# Shaping an antibody Fv against a DUF551 domain-containing protein

The target is a DUF551 domain-containing protein from Alphaproteobacteria, possibly just one domain of it: MGWNFNMDEAPRGHTEIRQRTVKNGAVAEYEHHVPARIIAAGNDGVVTVSRWLPKEGRWNMYSKDTPPMAWQPWPDHPEKTND

The starting binder is an antibody Fv with a heavy and a light chain: VH: EVQLQQSGPELVKPGASVKMSCKASGYTSTGGLDHWVKQKPGQGLEWIGYIQLGDGDTKYNEKFKGKATLTSDKSSSTAYMELSSLTSEDSAVYYCARGNFLDYWGQGTLVTVSA VL: DIVMTQSPATLSVTPGDRVSLSCRASQSIFKGLHWYRQKSHESPRLLIKYVKHATSGIPSRFSGSGSGSDFTLSINSVEPEDVGVYYCQNSLNALRTFGSGTKLEIK

The predicted pose of the binder on its target:
Amino acid sequence: MGWNFNMDEAPRGHTEIRQRTVKNGAVAEYEHHVPARIIAAGNDGVVTVSRWLPKEGRWNMYSKDTPPMAWQPWPDHPEKTND
Amino acid sequence: EVQLQQSGPELVKPGASVKMSCKASGYTSTGGLDHWVKQKPGQGLEWIGYIQLGDGDTKYNEKFKGKATLTSDKSSSTAYMELSSLTSEDSAVYYCARGNFLDYWGQGTLVTVSA
Amino acid sequence: DIVMTQSPATLSVTPGDRVSLSCRASQSIFKGLHWYRQKSHESPRLLIKYVKHATSGIPSRFSGSGSGSDFTLSINSVEPEDVGVYYCQNSLNALRTFGSGTKLEIK
């Protein structure tokens, strides 16, 4: 299993424009952040699940000072692998 | 491609202050860190501190507390460093660098403090 | 505070030589060690992250090893363009302490 040591390449999720109906029946648009999960390795030997926290500018479970050293993609569920 | 453009050289008198800038292009993350590094002529690198561009959070090398002040403007992806109460010991090239661990470097800003 | 000690201070070599540059931390920094090169009149350039992981565009002749407190940057066949000052840097905590540097020269 290969580790990617370039955290700039790790998926950070994306923003979607979503709609909701407000009181008078009008449609309002809003931004929704859809996270992407990764497997993250710390330089202390600990492996965690993580995701980018865009407002805090860090990977969850990791500080700004000590980001993950490497990452792997979050695996698909075994029943999803057949298409 | 990430490029960091620093402000031009400064010739200043002792006791004055100077404020320099570091603007990124090709770098869209507002959550990144902007680091500052001092290098006196013919000498090594000294880490001054960082600022988080998104929220303005800072960390300083204790040696530079009271000397350096880091600020930012996240809308323009620009970081600033102000040096106060300048002495001849502050004459150096000052680099900005961005990324997790100083991945991208500016060209440096030469500060010369001359009586 | 973590002190990063580099040796030798200056290394004079002939093109084609195999060289090793030493970096020692005053306490364990696990794998939080990075290497930079600064050529004359240029900005530093990050060569290697986390002991041994070369950044994009770095020639394969560069390699790093070590863990804990004792680290080495090796160049297996020095070329003239490798001249410069090499710095190690710790990233265990908020402080980004640099070593004093090793100057690599061609005889």
């Amino acid at each position: 299993m290969g580790w990617n040591f370039n955290m700039d390449e790790a998926p950070r999720g994306h923003t979607e424009i979503r709609q909701r109906t407000v009181k008078n029946g009008a449609v309002a648009e809003y931004e929704h952040h859809v996270p992407a999960r990764i497997i993250a390795a710390g330089n202390d030997g600990v492996v965690t699940v993580s995701r980018w926290l865009p407002k805090e500018g860090r990977w969850n479970m990791y500080s700004k000072d000590t980001p993950p050293m490497a990452w792997q993609p979050w695996p698909d569920h075994p029943e999803k692998t057949n298409d | 491609e990430v490029q960091l453009q620093q402000s031009g050289p400064e010739l200043v008198k002792p006791g004055a202050s100077v404020k320099m800038s570091c603007k990124a292009s090709g770098y869209t993350s507002t959550g990144g860190l902007d680091h500052w590094v001092k290098q006196k002529p013919g000498q090594g690198l000294e880490w001054i501190g960082y600022i988080q561009l998104g929220d303005g959070d800072t960390k300083y090398n204790e040696k530079f507390k009271g000397k350096a002040t880091l600020t930012s403007d996240k809308s323009s992806s620009t970081a600033y460093m102000e040096l106060s109460s300048l002495t001849s010991e502050d004459s150096a090239v000052y680099y900005c660098a961005r990324g997790n661990f100083l991945d991208y470097w500016g060209q440096g800003t030469l500060v010369t403090v001359s009586a | 505070d973590i002190v990063m000690t580099q040796s030798p201070a200056t290394l004079s070599v002939t093109p084609g030589d195999r060289v090793s540059l030493s970096c020692r931390a005053s306490q364990s920094i696990f794998k939080g060690l990075h290497w930079y090169r600064q050529k004359s009149h240029e900005s530093p350039r990050l060569l290697i992250k986390y002991v041994k992981h070369a950044t994009s565009g770095i020639p394969s002749r560069f390699s790093g090893s070590g863990s804990g407190s004792d680290f080495t940057l090796s160049i297996n066949s020095v070329e003239p363009e490798d001249v410069g000052v090499y710095y190690c840097q710790n990233s265990l905590n908020a402080l980004r302490t640099f070593g004093s540097g090793t100057k690599l020269e061609i005889k």

The site on the target takes in M7 and D8 in a helix, M69 in a strand, and loop residues F5, N6, R12, N43, W52, E56, G57 and K64 through P68. Binder residues are marked heavy or light and numbered sequentially along each chain.

All structures and effects here come from computer predictions of the interface, and none is measured. Each mutant is made from, and compared with, the best design so far. At first that is the starting Fv, which has no reliable predicted placement on the target.

## Heavy Q52E

How would you characterise the impact of heavy Q52E on the bound state? It is predicted to be destabilised.

The swap turns a neutral CDR-H2 amide into an acid of similar size. Neither version settles convincingly on the target, so contacts cannot explain the drop. Heavy Q52 stays.

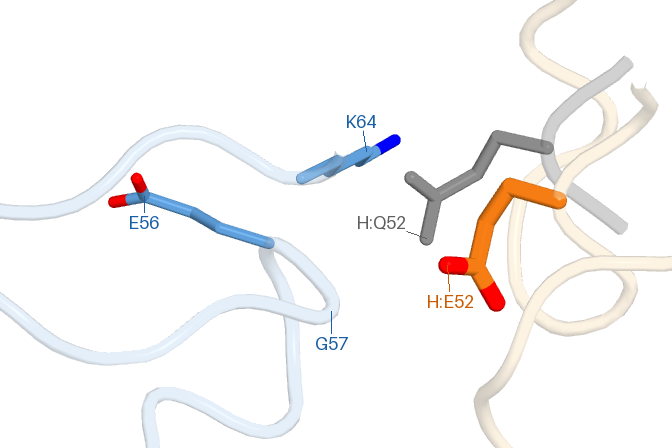
Heavy Q52E with target E56, G57 and K64; in the close-ups the old side chain is gray, the new one orange and the target's residues blue. Dashes in these pictures mark polar contacts in a single prediction; the text goes by what most predictions agree on, which may be fewer bonds.

## Light L92Q/A94S

True or false: light L92Q/A94S makes the Fv a weaker binder. False, it is predicted to become a stronger one.

With these CDR-L3 swaps, the Fv finds a credible position. Light S94 hydrogen-bonds to target D65, which alanine's methyl group cannot do, while light Q92 makes no consistent contact. The hydroxyl is a plausible contributor, but the swaps arrive together and share the credit. Both are carried forward.

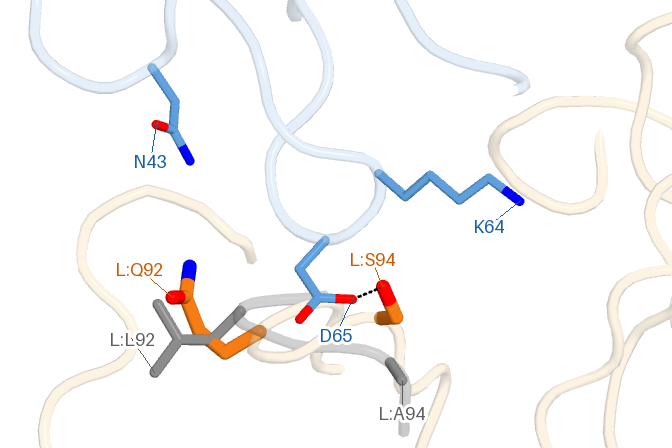
Light L92Q/A94S with target N43, K64 and D65, the old binder laid onto the new pose.

## Heavy G31Y and light Y50L

Is binding diminished with heavy G31Y and light Y50L? Yes, it is predicted to be greatly diminished.

Heavy G31 in CDR-H1 just brushes target R12 and W52, and light Y50 in CDR-L2 rests against target N43 and M69. The mutant has no dependable placement. A ring may crowd the glycine's spot, or leucine may be a poor substitute for tyrosine's broad face. Neither swap is kept.

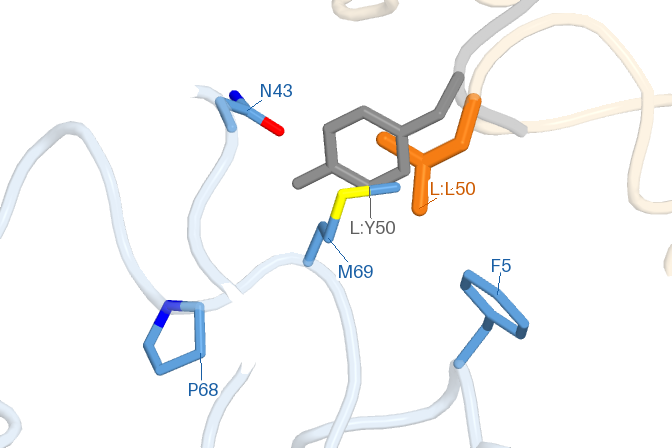
Light Y50L with target F5, N43, P68 and M69.

## Heavy Y104E

How does heavy Y104E stack up against the best design so far? Far behind it on predicted binding.

Heavy Y104 in CDR-H3 hydrogen-bonds to target N6, and with glutamate the model cannot place the Fv reliably. Glutamate is shorter, lacks the ring and brings negative charge toward the acidic target D8, any of which could hurt. Tyrosine stays.

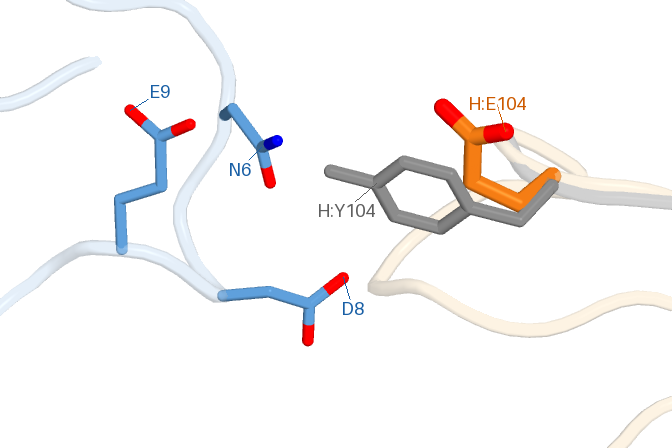
Heavy Y104E with target N6, D8 and E9, the mutant laid onto the earlier design's pose.

## Heavy G99N and light H53Q

Are heavy G99N and light H53Q a good idea or a bad idea for binding? A bad idea, as predicted affinity falls steeply.

Heavy G99 in CDR-H3 grazes target D8, and light H53 in CDR-L2 leans on target F5. After the swaps, the arrangement of the complex is uncertain. Asparagine may not fit where glycine does, and glutamine has no ring to offer F5. The two effects cannot be separated, and both swaps are dropped.

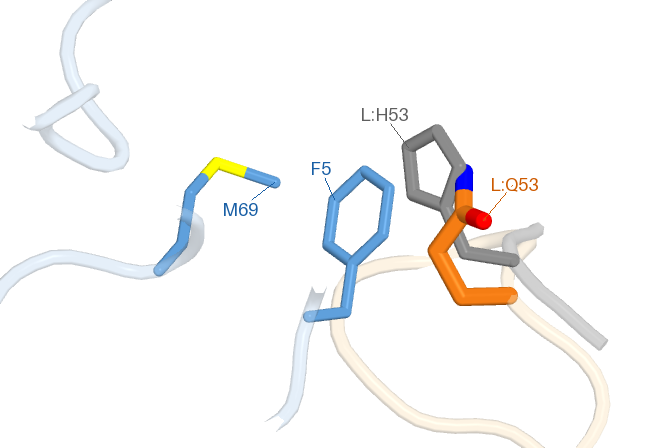
Light H53Q with target F5 and M69.

## Heavy G31L/N100F

Does heavy G31L/N100F weaken binding? No, predicted binding looks about the same.

The Fv shifts, however. Heavy N100 in CDR-H3 has a backbone hydrogen bond to target D8, whereas F100 lies against target K64 and P67. Heavy L31 skims D8 in place of glycine's light touch on R12 and W52.

Heavy L33 and Y50 now meet target D65, the tyrosine with a hydrogen bond. Heavy Y104 loses its bond to N6, and heavy D103 is relieved of an unfavourable approach to the like-charged D8. Gains and losses seem to cancel, and the best design so far stands.

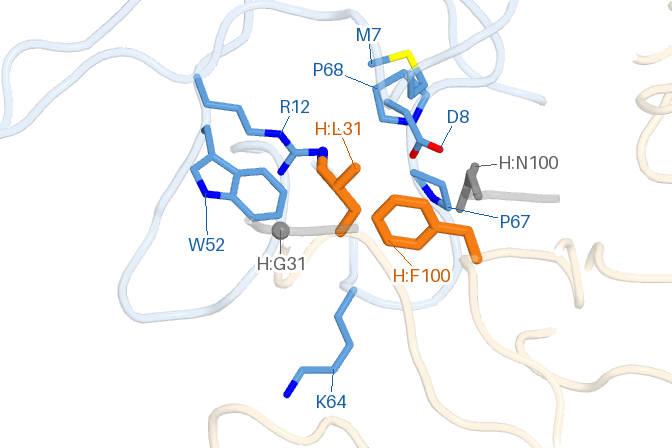
Heavy G31L/N100F with target M7, D8, R12, W52, K64, P67 and P68.

## Light K49E

What is the impact of light K49E on the bound state? The prediction is a less stable complex.

Light K49 is a framework residue, yet it lies against target F5 and hydrogen-bonds to its backbone. Glutamate cannot donate a hydrogen bond as lysine does, and its shorter chain offers the ring less surface. That may be why the mutant has no trustworthy placement. Lysine stays.

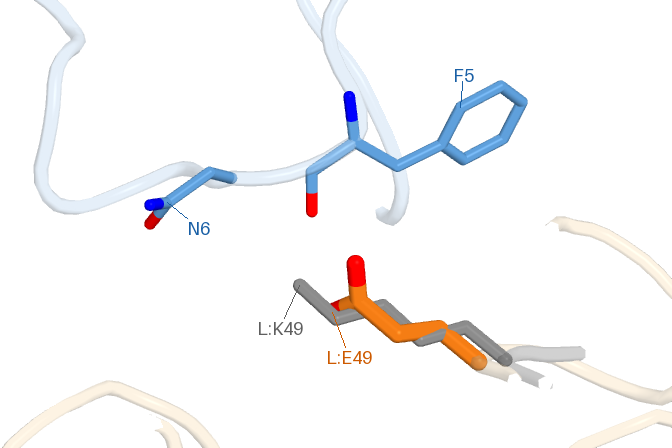
Light K49E with target F5 and N6.

## Heavy G31L

True or false: heavy G31L alone makes the Fv a weaker binder. True, it is predicted to be weaker.

Glycine's faint contact with target R12 and W52 gives way to an ill-defined complex, perhaps because leucine needs more room or restricts the loop. Since the same swap breaks even alongside heavy N100F, that phenylalanine apparently compensates by supporting a shifted position. Glycine stays.

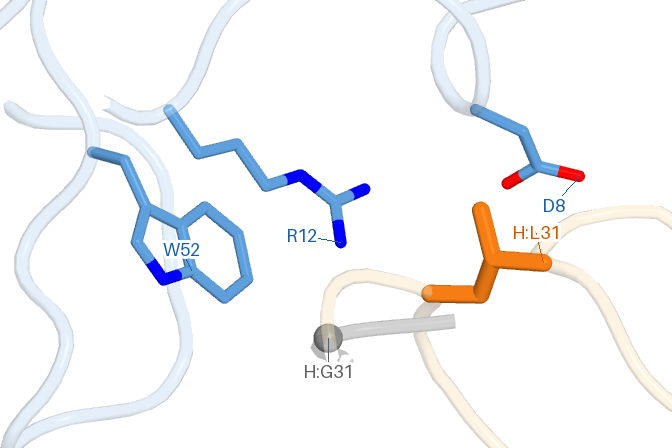
Heavy G31L with target D8, R12 and W52.

## Heavy Y104F and light S94A

Is binding diminished with heavy Y104F and light S94A? Yes, the model expects it to be.

Each swap removes just a hydroxyl, from heavy Y104, which bonds to target N6, and from light S94, which bonds to target D65. The Fv no longer docks convincingly. At least one hydroxyl seems to matter, though this mutant cannot say which. Both hydroxyls are retained.

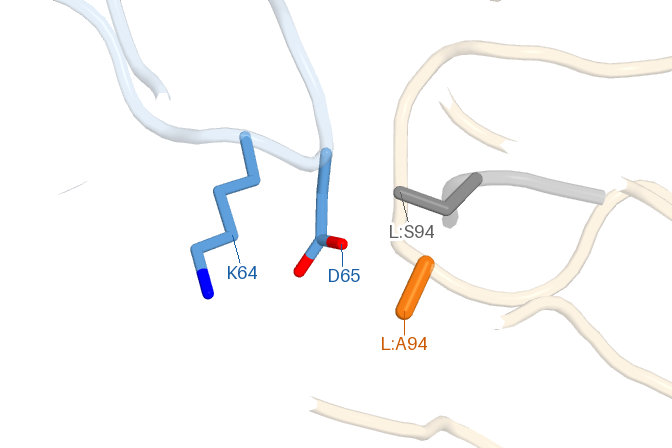
Light S94A with target K64 and D65.

## Light K49Q/Y50L

How does light K49Q/Y50L compare with the best design so far? Its predicted binding is far behind.

These neighbours cover target F5, N43 and M69, and without them the placement becomes unreliable. Glutamine can still donate a hydrogen bond but lacks lysine's reach and charge, while leucine gives up the aromatic face. Both mutants containing light Y50L fare very poorly, which casts suspicion on it, although each carries another swap. The pair is discarded.

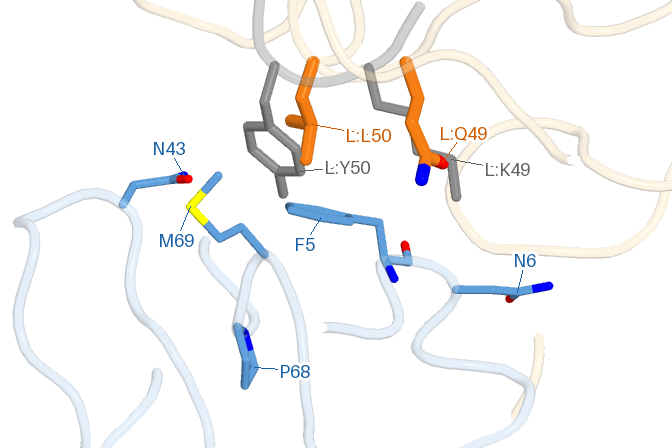
Light K49Q/Y50L with target F5, N6, N43, P68 and M69.

## Light K49I/S94H

Is light K49I/S94H a good idea or a bad idea? A bad one, since computed binding drops.

Isoleucine has no side-chain donor to replace light K49's bond to the target F5 backbone. Histidine can form hydrogen bonds, but may be too bulky where light S94 meets target D65. The mutant has no clear docking position to distinguish these explanations, and neither swap is kept.

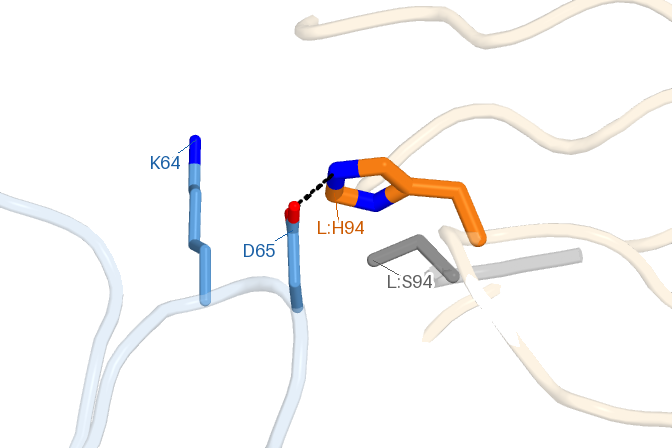
Light S94H with target K64 and D65.

## Heavy G31D/D103H

Does heavy G31D/D103H weaken binding? Yes, it is predicted to.

On paper, aspartate at heavy 31 could pair with target R12, and histidine at heavy 103 in CDR-H3 removes an acid close to target D8. Yet the model finds no secure placement. Heavy 31 may simply suit glycine, as no replacement there brings a gain, but the histidine could also be responsible. Both swaps are dropped.

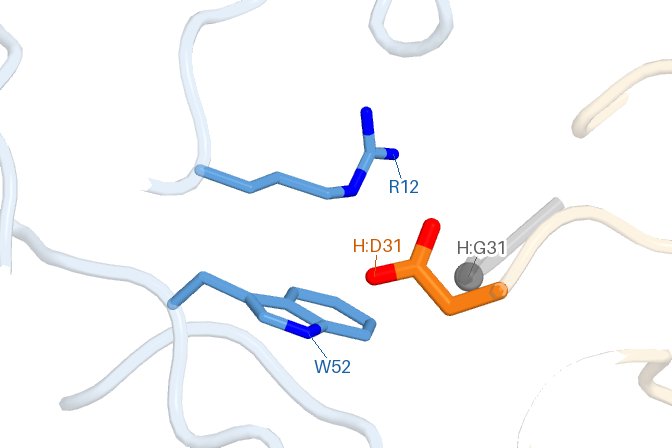
Heavy G31D with target R12 and W52.

## Heavy F101N and light K31N

How would you characterise the impact of heavy F101N and light K31N on the bound state? It is predicted to be stabilised.

Heavy 101 in CDR-H3 has no lasting target contact as either residue. Light K31 in CDR-L1 grazes target N43, and the shorter, neutral asparagine grazes both N43 and M69. The clearest change is elsewhere, as heavy S29 now nestles against target D8 and hydrogen-bonds to it. The benefit may therefore be indirect, through how the loops sit. Both swaps are carried forward.

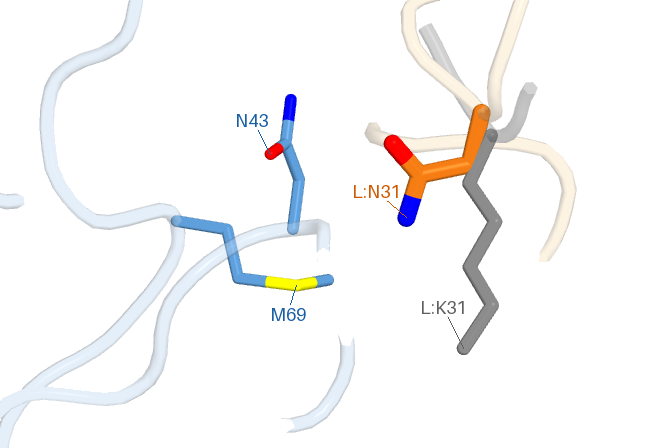
Light K31N with target N43 and M69.

## Heavy Y27L/G99Q

True or false: heavy Y27L/G99Q makes the Fv a weaker binder. True, and the predicted loss is large.

Both positions face target D8. Heavy Y27 in CDR-H1 presses against it and supplies a hydrogen bond that leucine cannot, while heavy G99 touches it lightly. The mutant cannot be placed with confidence. As with asparagine earlier, a side chain at heavy 99 may crowd this spot, though neither replacement is tested alone. The swaps are discarded.

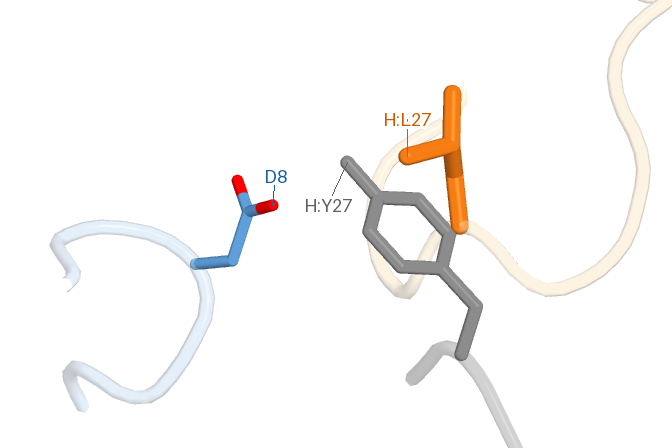
Heavy Y27L with target D8.

## Heavy L33R

Is binding diminished in the heavy L33R mutant? No, it is predicted to be enhanced.

Leucine at this CDR-H1 position makes no regular contact, whereas arginine hydrogen-bonds to the backbone of target K64. Its length and donor groups probably let it reach a carbonyl that leucine cannot use.

Other contacts adjust. Light S94 trades its bond to the side chain of target D65 for bonds to that residue's backbone. Heavy S29 loses its hydrogen bond to D8, and heavy Q52 its bond to K64. This single swap wins despite those losses and is carried forward.

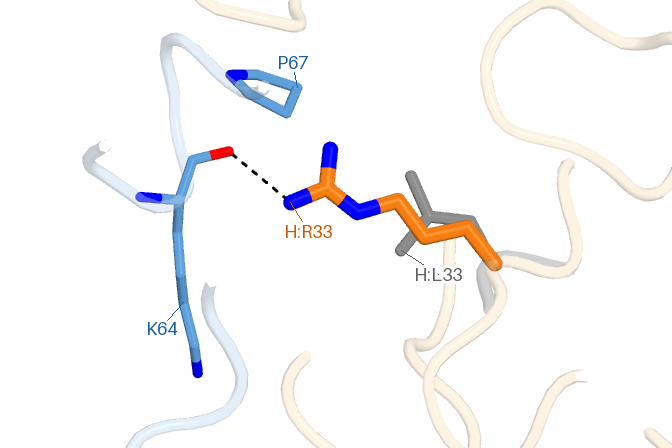
Heavy L33R with target K64 and P67.

## Heavy S29N/N101G

How does heavy S29N/N101G stack up against the best design so far? Ahead of it on predicted binding.

Heavy S29 in CDR-H1 sits against target D8 and hydrogen-bonds to R12. Asparagine, whose amide both donates and accepts, bonds to and rests against both. Heavy 101 gives up a slight touch on target F5 as it becomes glycine.

Next door, heavy N100 exchanges its backbone bond to D8 for bonds to the backbone of target F5 and M7, and settles against M7. Heavy D103 no longer crowds D8 with its like charge. Glycine may let CDR-H3 relax into this arrangement, but the gain belongs to the pair, and both are kept.

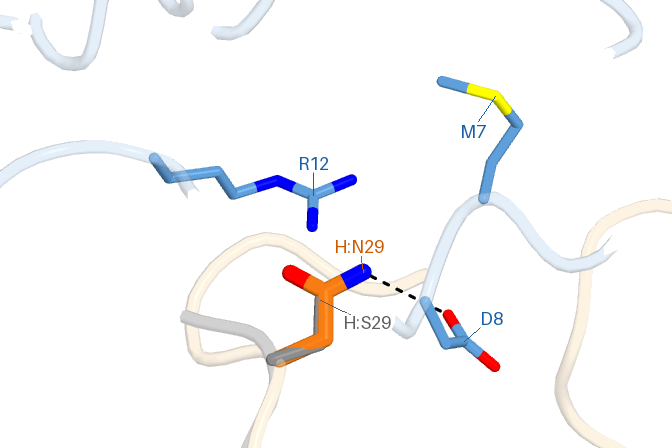
Heavy S29N with target M7, D8 and R12.

## Heavy D103T/Y104H

Is heavy D103T/Y104H a good idea or a bad idea for binding? A bad idea, with lower predicted affinity.

Heavy D103 brushes target N6, while threonine makes no persistent contact. Histidine at heavy 104 loses tyrosine's hydrogen bond to N6 and only skims D8, perhaps because it is too short. Heavy N100 also loses a bond to the target M69 backbone. Neither swap is kept.

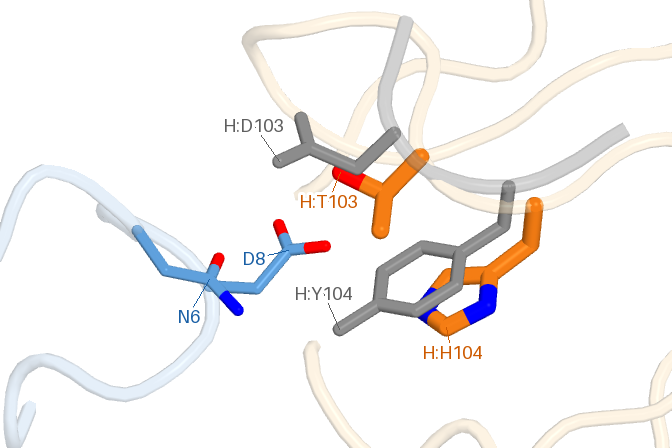
Heavy D103T/Y104H with target N6 and D8.

## The final design

The best design overall is the heavy S29N/N101G mutant: VH: EVQLQQSGPELVKPGASVKMSCKASGYTNTGGRDHWVKQKPGQGLEWIGYIQLGDGDTKYNEKFKGKATLTSDKSSSTAYMELSSLTSEDSAVYYCARGNGLDYWGQGTLVTVSA VL: DIVMTQSPATLSVTPGDRVSLSCRASQSIFNGLHWYRQKSHESPRLLIKYVKHATSGIPSRFSGSGSGSDFTLSINSVEPEDVGVYYCQNSQNSLRTFGSGTKLEIK

Relative to the start, it carries heavy S29N/L33R/F101G and light K31N/L92Q/A94S. Its predicted binding is far better, and its interface is modelled with confidence.

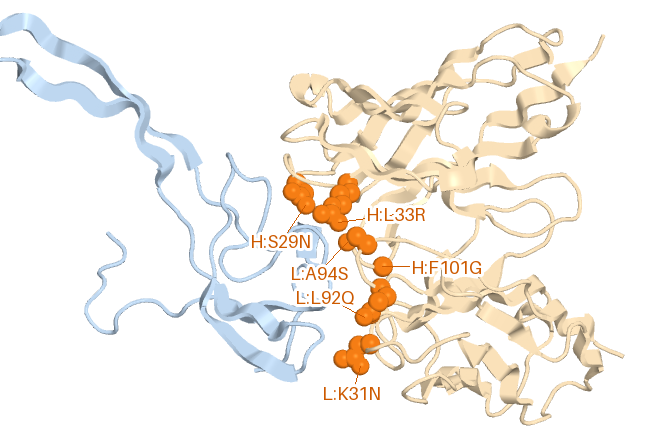
The whole final complex, with the target pale blue, the binder pale orange and side chains that differ from the start as orange spheres.

## What this target wants from a binder

Around target N6, D8 and R12, the predictions favor neutral hydrogen-bonding side chains: tyrosine at heavy 27 for D8, asparagine at heavy 29 for D8 and R12, and tyrosine at heavy 104 for N6.

At target F5 and M69, they favor long or flat surfaces. Light K49 and H53 cover F5, and light Y50 and N31 cover M69. Much of the grip is on the target's backbone, with light K49 bonding to F5 and heavy N100 to F5, M7 and M69.

At target K64 and D65, they favor a long donor at heavy 33 and a small serine at light 94, both engaging backbone. Heavy D55 and D57 form salt bridges with K64, and heavy K59 with D65, though these positions are untested. Nearby, heavy Q52 bonds to the backbone of target G57.

The predictions argue against acids at heavy 52, heavy 104 and light 49, and against leucine alone at heavy 31. On the less certain evidence of paired swaps, they also favor keeping glycine at heavy 99, the rings at heavy 27, light 50 and light 53, and the hydroxyls at heavy 104 and light 94.